Redesigning a nanobody against the PTS lactose transporter subunit IIB from Youngiibacter

The surface covered by this nanobody is a mixed patch of the target. Its center is a short helical stretch with proline, isoleucine and tyrosine side chains. On one side lie strand residues, including an arginine, a glutamate and a phenylalanine; on the other, the end of a second helix offers a lysine and a cysteine. The target is the PTS lactose transporter subunit IIB from Youngiibacter, part of a bacterial system that takes up sugars and phosphorylates them. All structures and binding changes described here were computed by a model that scores predicted interfaces; none was measured.

Target sequence: MIRIVLLCGGGMSTSILMKRMQAEADKRGLEAEISAFGEGHLPKVIPYADVILLGPQIRFSFRRISEECTKCGIPSAMIPHSDYGLMDGKKVLALAERLMEEGKST
Starting nanobody sequence: QVQLQESGGGLVQAGGSLRLSCAASGNIDSDYVMGWYRQAPGKEREFVAGIFESRTRYADSVKGRFTISRDNAKNTVYLQMNSLKPEDTAVYYCAAFKLFGSDDYWGQGTQVTVSS

This is the structural model for those sequences.
Amino acid sequence: MIRIVLLCGGGMSTSILMKRMQAEADKRGLEAEISAFGEGHLPKVIPYADVILLGPQIRFSFRRISEECTKCGIPSAMIPHSDYGLMDGKKVLALAERLMEEGKST
Amino acid sequence: QVQLQESGGGLVQAGGSLRLSCAASGNIDSDYVMGWYRQAPGKEREFVAGIFESRTRYADSVKGRFTISRDNAKNTVYLQMNSLKPEDTAVYYCAAFKLFGSDDYWGQGTQVTVSS
Repeated sequence: MIRIVLLCGGGMSTSILMKRMQAEADKRGLEAEISAFGEGHLPKVIPYADVILLGPQIRFSFRRISEECTKCGIPSAMIPHSDYGLMDGKKVLALAERLMEEGKST
Repeated sequence: QVQLQESGGGLVQAGGSLRLSCAASGNIDSDYVMGWYRQAPGKEREFVAGIFESRTRYADSVKGRFTISRDNAKNTVYLQMNSLKPEDTAVYYCAAFKLFGSDDYWGQGTQVTVSS
């Protein structure tokens, strides 16, 4: 089970992105749990998440959140603006997988 | 409804050890993320250690020195703190968060003071 957490401002675009990510994971037989939380919930997702992806709505919080994730050994990255805007579930899922693989190789 | 009661704080010399306990009054099942957070004067509250199911996670500043554990039979979460440093001085809070819900519970905090 891969636990992918999206931190974002919420809304319809995030819901569509999550559904497309889950559809791609299901298509590939990848066991993934994809969830979204507002940035204020960072404390509770730290022990849960394998990777944290940040939506463009919280871009100004990226440095703070990224530093917190790094302090806890959690891979994190901003979702590229184009991938979020196109709601590209395949590319965003691939980003999550790449981050987790890079974290394992330390 | 969950209520959290911390204990085990106090004054200790650098290099010493303390064990914090957090007893829960409600049933803490596998849906709860449990953790320890700390707040030093003039600073924001920061993550120390967390446990979800069998997974543990630690802040880099405490890795190798602190150990979180859970005893489900006693409804209690522990933080074993070894090799304490003055930088570890803070109020330590226990927290229980229902992961896919709105139930967030915090203890009242226990003071840990590490003298040089």

Residue numbers simply count along each chain. In the starting model, three parts of the nanobody shared the work. From CDR1 and the framework, Val33, Tyr37 and Phe47 sat against the target's Pro43, Ile46, Pro47 and Cys72. In CDR2, Phe52 lay on the target's Tyr48, Glu53 paired with Arg3, and Arg57 reached the backbone of Ile46 and Ala49. In CDR3, Phe97, Leu99 and Phe100 covered Pro43, Lys44, Ser35, Phe37 and Tyr48. This starting design was the first "current lead", the design each mutant was compared with.

The first mutant carried one CDR3 substitution, leucine 99 to valine. According to the structural model, leucine 99 to valine increased binding to the target. Leu99 had packed on the target's Phe37 and Tyr48, while its backbone hydrogen-bonded to Lys44. Val99 kept the backbone bond and the Tyr48 contact but lost Phe37, so the contacts do not explain the gain. Val99 was carried forward.

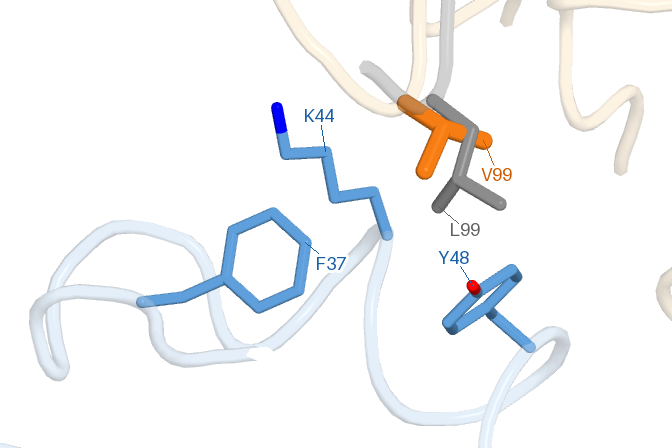
Leucine 99 to valine, with the old side chain in gray, the new one in orange and target residues Phe37, Lys44 and Tyr48 in blue. Here and below, any dashes link polar atoms that lie close in one sampled model; some don't hold up in repeat predictions, and the text doesn't count them.

The next mutant combined two CDR2 substitutions, phenylalanine 52 to threonine and arginine 55 to aspartate. For this pair, the model expected binding to fall sharply. Phe52 had packed on the target's Arg3 and Tyr48; Thr52 only grazed Arg3 and Pro47. Arg55 had paired with Asp50 while sitting near the like-charged Arg3, and Asp55 reversed this, pairing with Arg3 but crowding Asp50. Glu53 also lost its salt bridge with Arg3. Small, polar threonine was probably a poor stand-in for an aromatic ring, though the two effects cannot be separated. The current lead stayed.

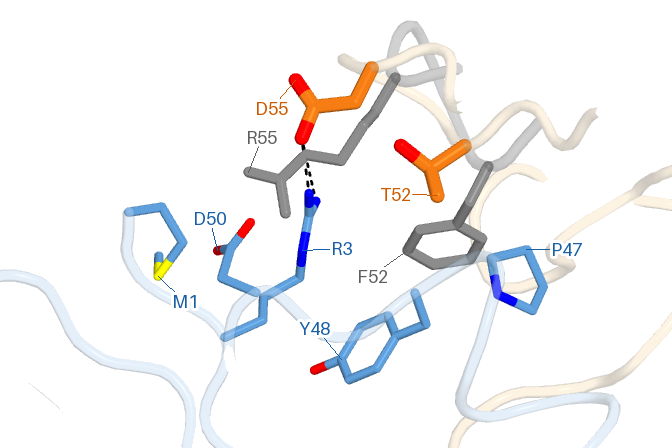
Phenylalanine 52 to threonine and arginine 55 to aspartate, beside target residues Arg3, Pro47, Tyr48 and Asp50.

Three substitutions came together next: phenylalanine 52 to leucine in CDR2, and phenylalanine 97 to tyrosine and phenylalanine 100 to isoleucine in CDR3. This triple variant looked like a much worse binder than the running best, by the model's prediction. Leu52 kept the contacts with the target's Arg3 and Tyr48. Tyr97 gained a side-chain hydrogen bond to the backbone of Lys44 but left Pro43, and Ile100 left Phe37. The backbone hydrogen bonds from Lys98 and Val99 to Lys44 also disappeared, and that loss may have outweighed the gains. No single substitution can be blamed, and the lead was unchanged.

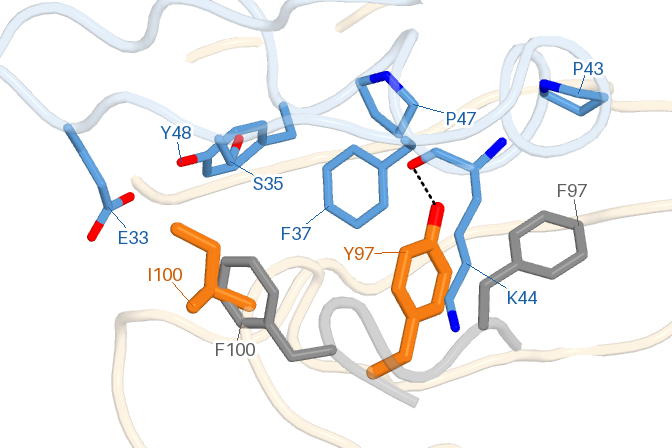
Phenylalanine 97 to tyrosine and phenylalanine 100 to isoleucine, with target residues Glu33, Ser35, Phe37, Pro43 and Lys44 among those drawn.

The following mutant had a single CDR2 substitution, glutamate 53 to arginine. Once it was introduced, the predicted interaction between this binder and the target persisted essentially unaltered. Glu53 had formed a salt bridge with the target's Arg3, whereas Arg53 placed a like charge near it. The modelled indifference suggests that this salt bridge contributed little, perhaps because water already satisfies exposed charges well. With no improvement, the lead kept Glu53.

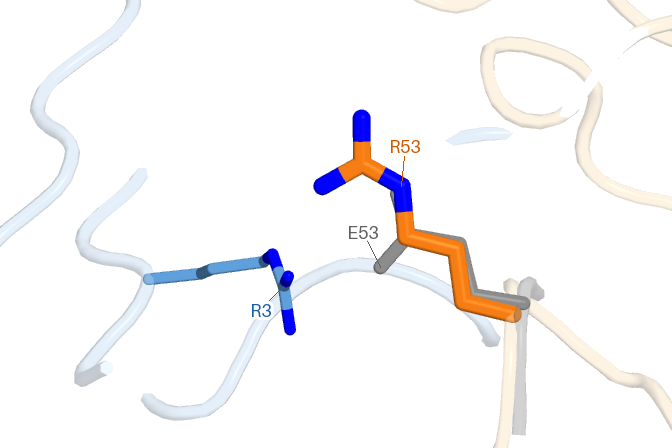
Glutamate 53 to arginine, next to target residue Arg3.

Another mutant paired arginine 57 to tyrosine in CDR2 with phenylalanine 100 to tryptophan in CDR3. According to the structural model, this pair greatly decreased binding to the target. Arg57's side chain had hydrogen-bonded to the backbone of the target's Ile46 and Ala49 and packed on Ile46, Pro47 and Ile74; Phe100 had covered Ser35 and Phe37. The model could not place the mutant reliably, so its new contacts are unknown. Tyrosine lacks arginine's charge and much of its hydrogen-bonding capacity, which may have mattered, but tryptophan's extra bulk is an equally open explanation. The lead stood.

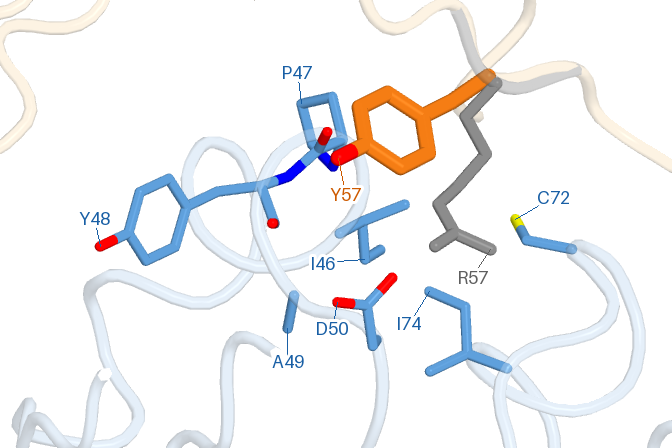
Arginine 57 to tyrosine, laid onto the earlier design's pose, near target residues Ile46, Pro47, Ala49, Cys72 and Ile74.

Next, glutamate 53 to arginine returned, now alongside phenylalanine 52 to tyrosine. For the two together, the model expected binding to rise. Tyr52 packed on the target's Arg3 and Tyr48 just as Phe52 had, and Arg53 again sat near Arg3. Since the change at 53 had made no difference alone, the predicted gain points to Tyr52, at least with Arg53 beside it. The contacts do not show why; the added hydroxyl may suit a spot bordered by a charged residue. Both substitutions entered the current lead.

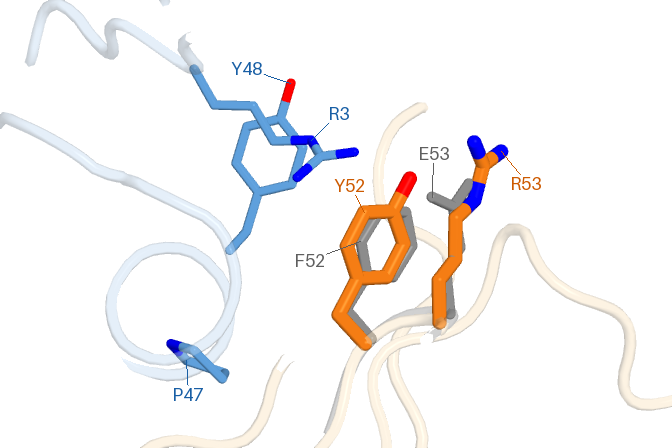
Phenylalanine 52 to tyrosine and glutamate 53 to arginine, facing target residues Arg3, Pro47 and Tyr48.

A triple mutant followed: alanine 59 to glutamine at the end of CDR2, with lysine 98 to leucine and serine 102 to alanine in CDR3. It looked like a better binder than the running best, again as a prediction. Ala59 had only brushed the target's Lys71 and Cys72, while the longer Gln59 packed on both. Leu98 kept the backbone hydrogen bond to Lys44, and residue 102 made no lasting contact before or after. The added reach of Gln59 is the clearest visible difference, but the three were not tested apart. All three were carried forward.

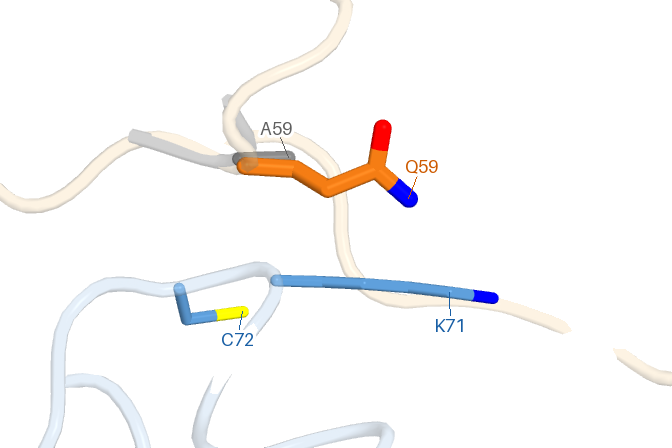
Alanine 59 to glutamine, with target residues Lys71 and Cys72.

The next mutant joined tyrosine 52 to phenylalanine, a reversal, with arginine 55 to leucine, both in CDR2. Once this pair was introduced, the predicted interaction between this binder and the target weakened. Phe52 held the target's Tyr48 but lost Arg3. Arg55's side chain had hydrogen-bonded to the backbone of Tyr48 and Ala49 and paired with Asp50; Leu55 merely packed on Tyr48. A nonpolar leucine cannot replace those polar contacts, a likely part of the loss. The lead kept Tyr52 and Arg55.

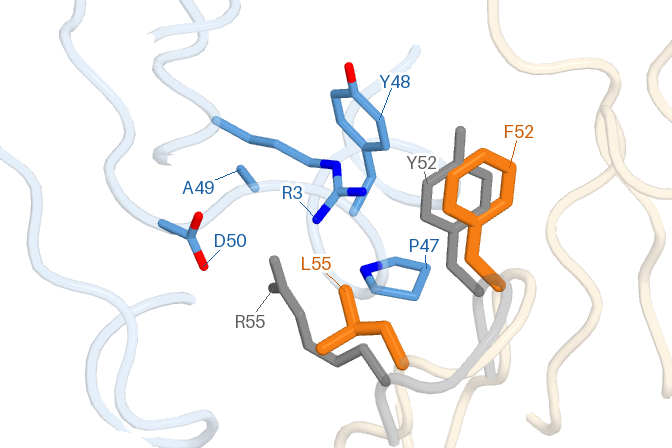
Tyrosine 52 to phenylalanine and arginine 55 to leucine, near target residues Arg3, Tyr48, Ala49 and Asp50.

Three CDR2 substitutions came next: glycine 50 to lysine, tyrosine 58 to valine and glutamine 59 to methionine. According to the structural model, this set greatly decreased binding to the target. Gly50 had lightly touched the target's Pro47, Tyr58 had done the same with Lys71 and Cys72, and Gln59 had packed on those last two. No dependable placement emerged for the mutant. Putting a long, charged side chain where glycine had none may have crowded the interface, but the trial cannot single it out. The lead remained.

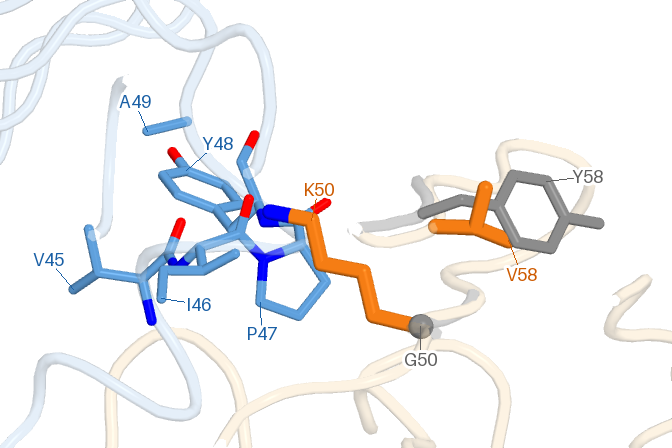
Glycine 50 to lysine and tyrosine 58 to valine, laid onto the earlier design's pose, with target residues Ile46, Pro47 and Tyr48 among those drawn.

One CDR2 substitution, arginine 55 to proline, was then tried alone. For arginine 55 to proline, the model expected binding to fall. Arg55's hydrogen bonds to the backbone of the target's Tyr48 and Ala49 and its salt bridge with Asp50 all vanished, leaving Pro55 in faint contact with Arg3. Proline's side chain has neither charge nor hydrogen-bonding groups, so the lost polar contacts probably went unreplaced. Arg55 stayed in the lead.

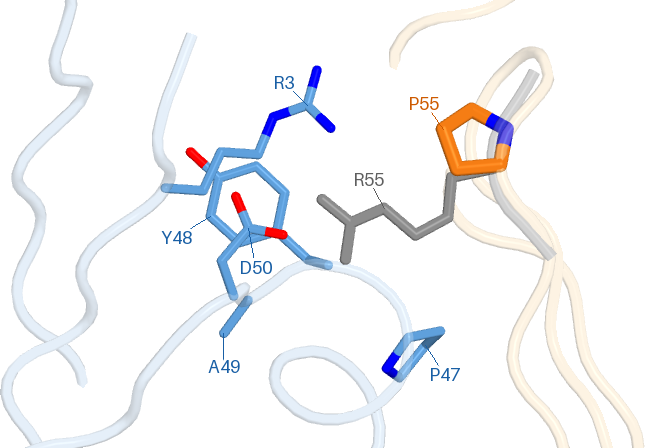
Arginine 55 to proline, beside target residues Arg3, Pro47, Tyr48, Ala49 and Asp50.

The next mutant spread its substitutions over three loops: valine 33 to threonine in CDR1, arginine 55 to asparagine in CDR2 and glycine 101 to alanine in CDR3. This variant looked like a far worse binder than the running best, according to the model. Thr33 still packed on the target's Pro47, and Ala101 kept its backbone hydrogen bond to Lys44, but Asn55 only skimmed Pro47 and Asp50. Elsewhere, Gln59 lost Lys71 and Cys72, and Leu98 lost its backbone bond to Lys44. These scattered losses fit a loosened interface without identifying its cause. The lead did not change.

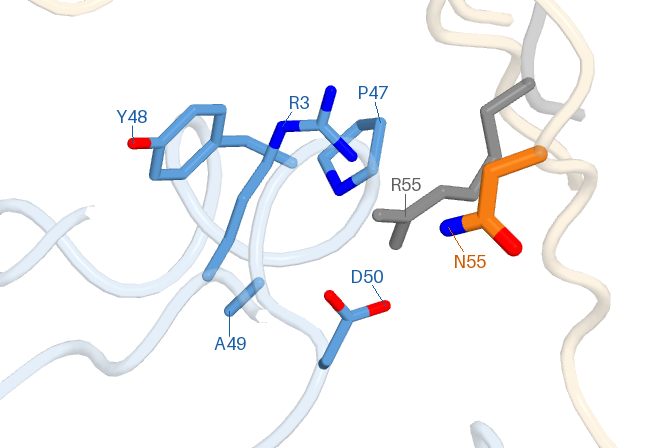
Arginine 55 to asparagine, with target residues Arg3, Pro47, Tyr48, Ala49 and Asp50.

Another triple mutant combined arginine 55 to tyrosine in CDR2 with valine 99 to leucine and phenylalanine 100 to asparagine in CDR3. Once these were introduced, the predicted interaction between this binder and the target weakened. Tyr55 packed on the target's Arg3 but gave up Arg55's polar contacts, and Leu99 matched Val99's contacts. Phe100 had covered Glu33, Ser35, Phe37 and Tyr48; Asn100 held none of them. Asparagine is smaller and more polar than phenylalanine, so it probably left that area poorly filled. The lead was retained.

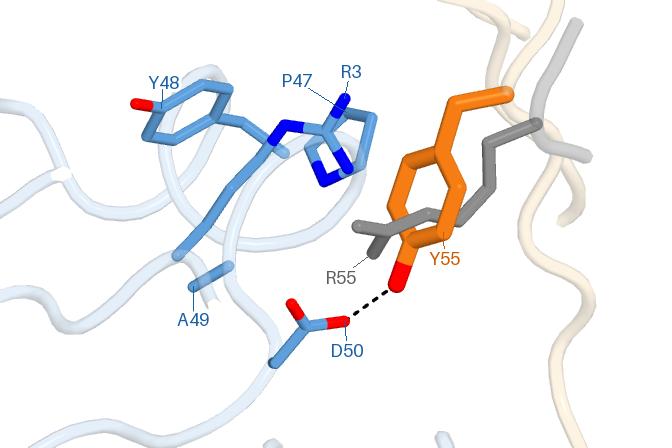
Arginine 55 to tyrosine, near target residues Arg3, Pro47, Tyr48, Ala49 and Asp50.

Two neighbors at the start of CDR2 changed next, glycine 50 to glutamate and isoleucine 51 to tyrosine. According to the structural model, this pair greatly decreased binding to the target. Both original residues had only touched the target's Pro47 lightly, and the mutant could not be positioned with confidence. Both replacements are larger, so crowding is a reasonable suspicion, though not one the contacts can confirm. The lead kept Gly50 and Ile51.

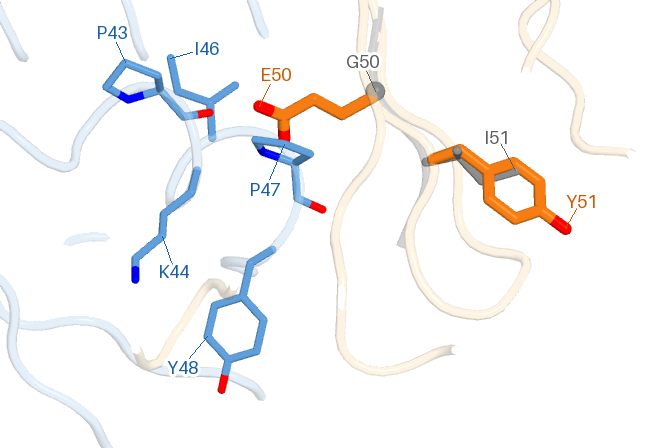
Glycine 50 to glutamate and isoleucine 51 to tyrosine, laid onto the earlier design's pose, with target residues Pro43, Lys44, Ile46, Pro47 and Tyr48.

The following mutant combined glutamine 59 to alanine in CDR2 with valine 99 to leucine and alanine 102 to glycine in CDR3. For these three together, the model expected binding to fall. Ala59 was again too short to do more than brush the target's Lys71 and Cys72, a plausible contributor. Leu99 showed the same contacts as Val99, and Gly102 made none that lasted. Tyr52 also lost Arg3, and Arg55 lost its hydrogen bond to the backbone of Tyr48. The lead stayed in place.

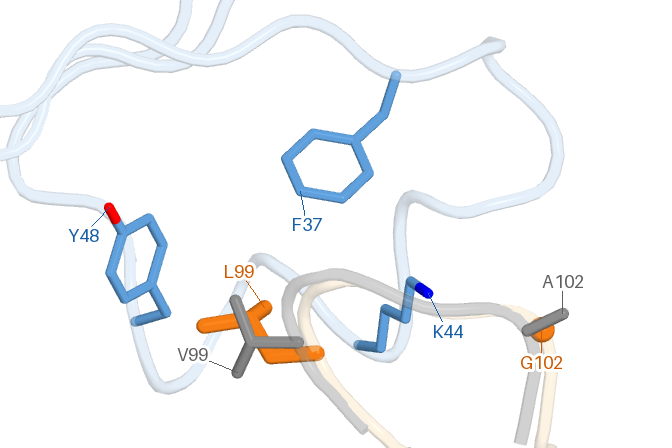
Valine 99 to leucine and alanine 102 to glycine, near target residues Phe37, Lys44 and Tyr48.

Next came arginine 57 to leucine in CDR2 together with phenylalanine 100 to glycine in CDR3. The double variant looked like a far worse binder than the running best in the model's estimate. Leu57 still packed on the target's Ile46 and Ile74 but made none of Arg57's hydrogen bonds to the backbone of Ile46 and Ala49. Gly100, with no side chain, dropped all of Phe100's contacts. The backbone bonds from Leu98 and Val99 to Lys44 went too. Lost hydrogen bonds and lost aromatic surface both fit the result, in unknown proportion. The lead held.

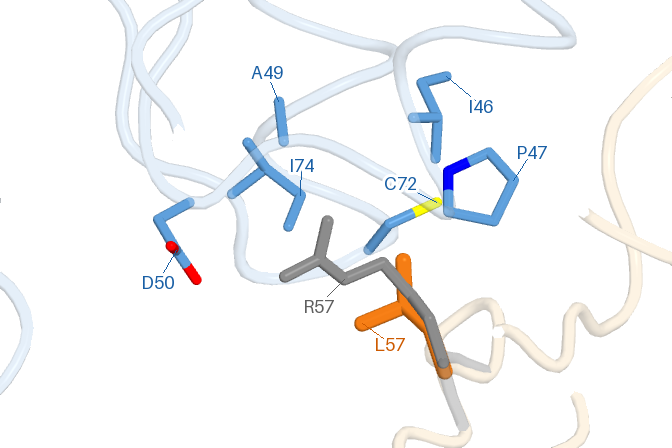
Arginine 57 to leucine, with target residues Ile46, Pro47, Ala49, Asp50, Cys72 and Ile74.

A further triple mutant brought glycine 50 to aspartate and arginine 55 to isoleucine in CDR2, and phenylalanine 100 to tyrosine in CDR3. Once these were introduced, the predicted interaction between this binder and the target weakened greatly. The model gave no trustworthy placement. Aspartate put a charge beside the target's nonpolar Pro47, and isoleucine could not supply Arg55's polar contacts; either may have contributed. Tyrosine is close to phenylalanine in size, so its part is especially hard to judge. The lead was kept.

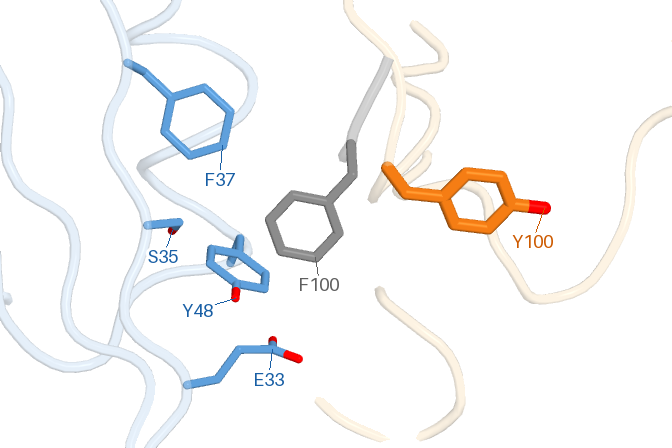
Phenylalanine 100 to tyrosine, laid onto the earlier design's pose, beside target residues Glu33, Ser35, Phe37 and Tyr48.

Two CDR2 substitutions followed, arginine 55 to serine and glutamine 59 to histidine. According to the structural model, the pair increased binding to the target. Ser55 gave up Arg55's contacts with Tyr48, Ala49 and Asp50 but hydrogen-bonded to the target's Arg3. His59 kept Lys71 and lost Cys72, while Arg57's side chain gained hydrogen bonds to the backbone of Cys72 and Gly73. Serine may have helped by removing a like charge near Arg3 while keeping a polar contact there, though His59 could share the credit. Both became part of the current lead.

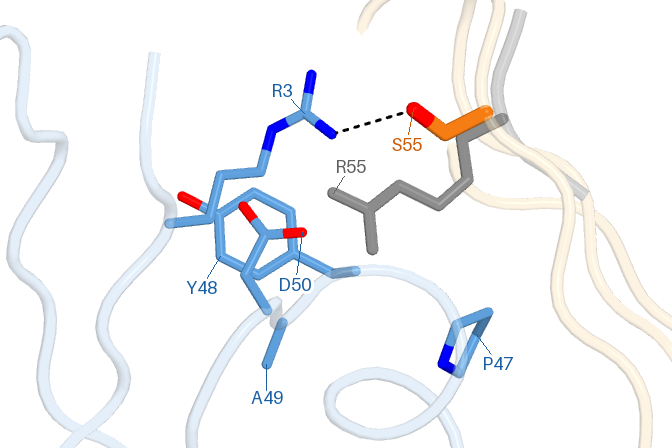
Arginine 55 to serine, near target residues Arg3, Pro47, Tyr48, Ala49 and Asp50.

The last mutant placed two tryptophans, valine 33 to tryptophan in CDR1 and phenylalanine 97 to tryptophan in CDR3. For this pair, the model expected binding to fall steeply. Val33 had packed on the target's Pro47, and Phe97 on Pro43 and Lys44; the mutant had no reliable placement. Tryptophan is larger than either original residue, especially valine, so there may not have been room. The lead kept Val33 and Phe97.

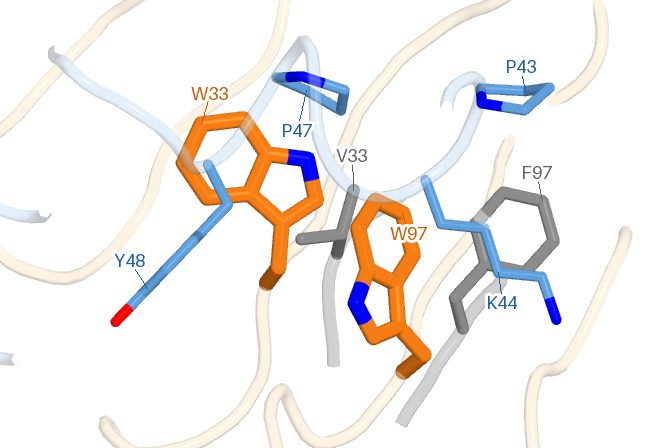
Valine 33 to tryptophan and phenylalanine 97 to tryptophan, with target residues Pro43, Lys44, Pro47 and Tyr48.

The overall best was therefore the mutant with serine 55 and histidine 59, which also carried Tyr52, Arg53, Leu98, Val99 and Ala102. It was predicted to bind far better than the starting design.

Final nanobody sequence: QVQLQESGGGLVQAGGSLRLSCAASGNIDSDYVMGWYRQAPGKEREFVAGIYRSSTRYHDSVKGRFTISRDNAKNTVYLQMNSLKPEDTAVYYCAAFLVFGADDYWGQGTQVTVSS

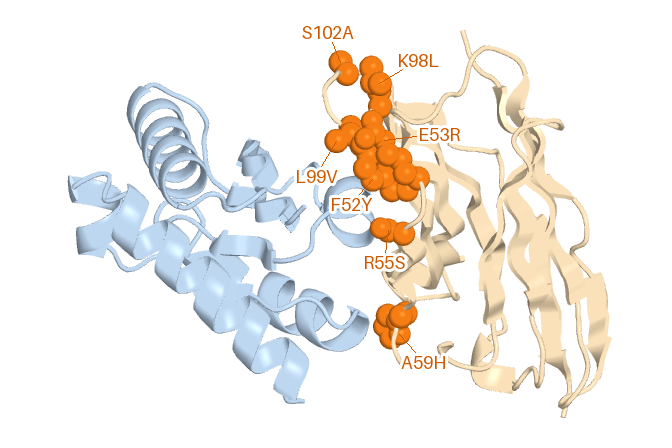
The whole final complex, with the target in pale blue, the binder in pale orange and the side chains that differ from the start shown as orange spheres.

What this target wants from a binder, as far as the predictions go, is a set of modest, well-matched side chains around its Pro47 and Tyr48. At binder position 52 they favor an aromatic residue, with tyrosine ahead of phenylalanine, against the target's Arg3 and Tyr48. Position 53 tolerated either charge. At position 55, serine came out best, in company with His59. Proline was worse than arginine on its own, and aspartate, leucine, asparagine, tyrosine and isoleucine appeared only in mutants that lost ground.

Arginine 57 is worth keeping for its hydrogen bonds to the target's backbone, since both mutants that replaced it fared far worse, though each also changed Phe100. Position 59 seems to want a side chain long enough to rest on Lys71; glutamine and histidine both appeared in improved designs, whereas alanine and methionine did not. In CDR3, valine at 99 beat leucine directly, and leucine did no better when it returned in company. Phenylalanine at 100 was never bettered by isoleucine, tryptophan, asparagine, glycine or tyrosine, always tested in combinations. The backbone hydrogen bonds from CDR3 to Lys44 also look worth protecting.

The predictions advise against adding bulk or charge at Gly50, where lysine, glutamate and aspartate all accompanied large losses, and against tryptophan at 33 and 97 together. Those warnings rest on grouped substitutions, so single changes at these positions would be the most informative next test.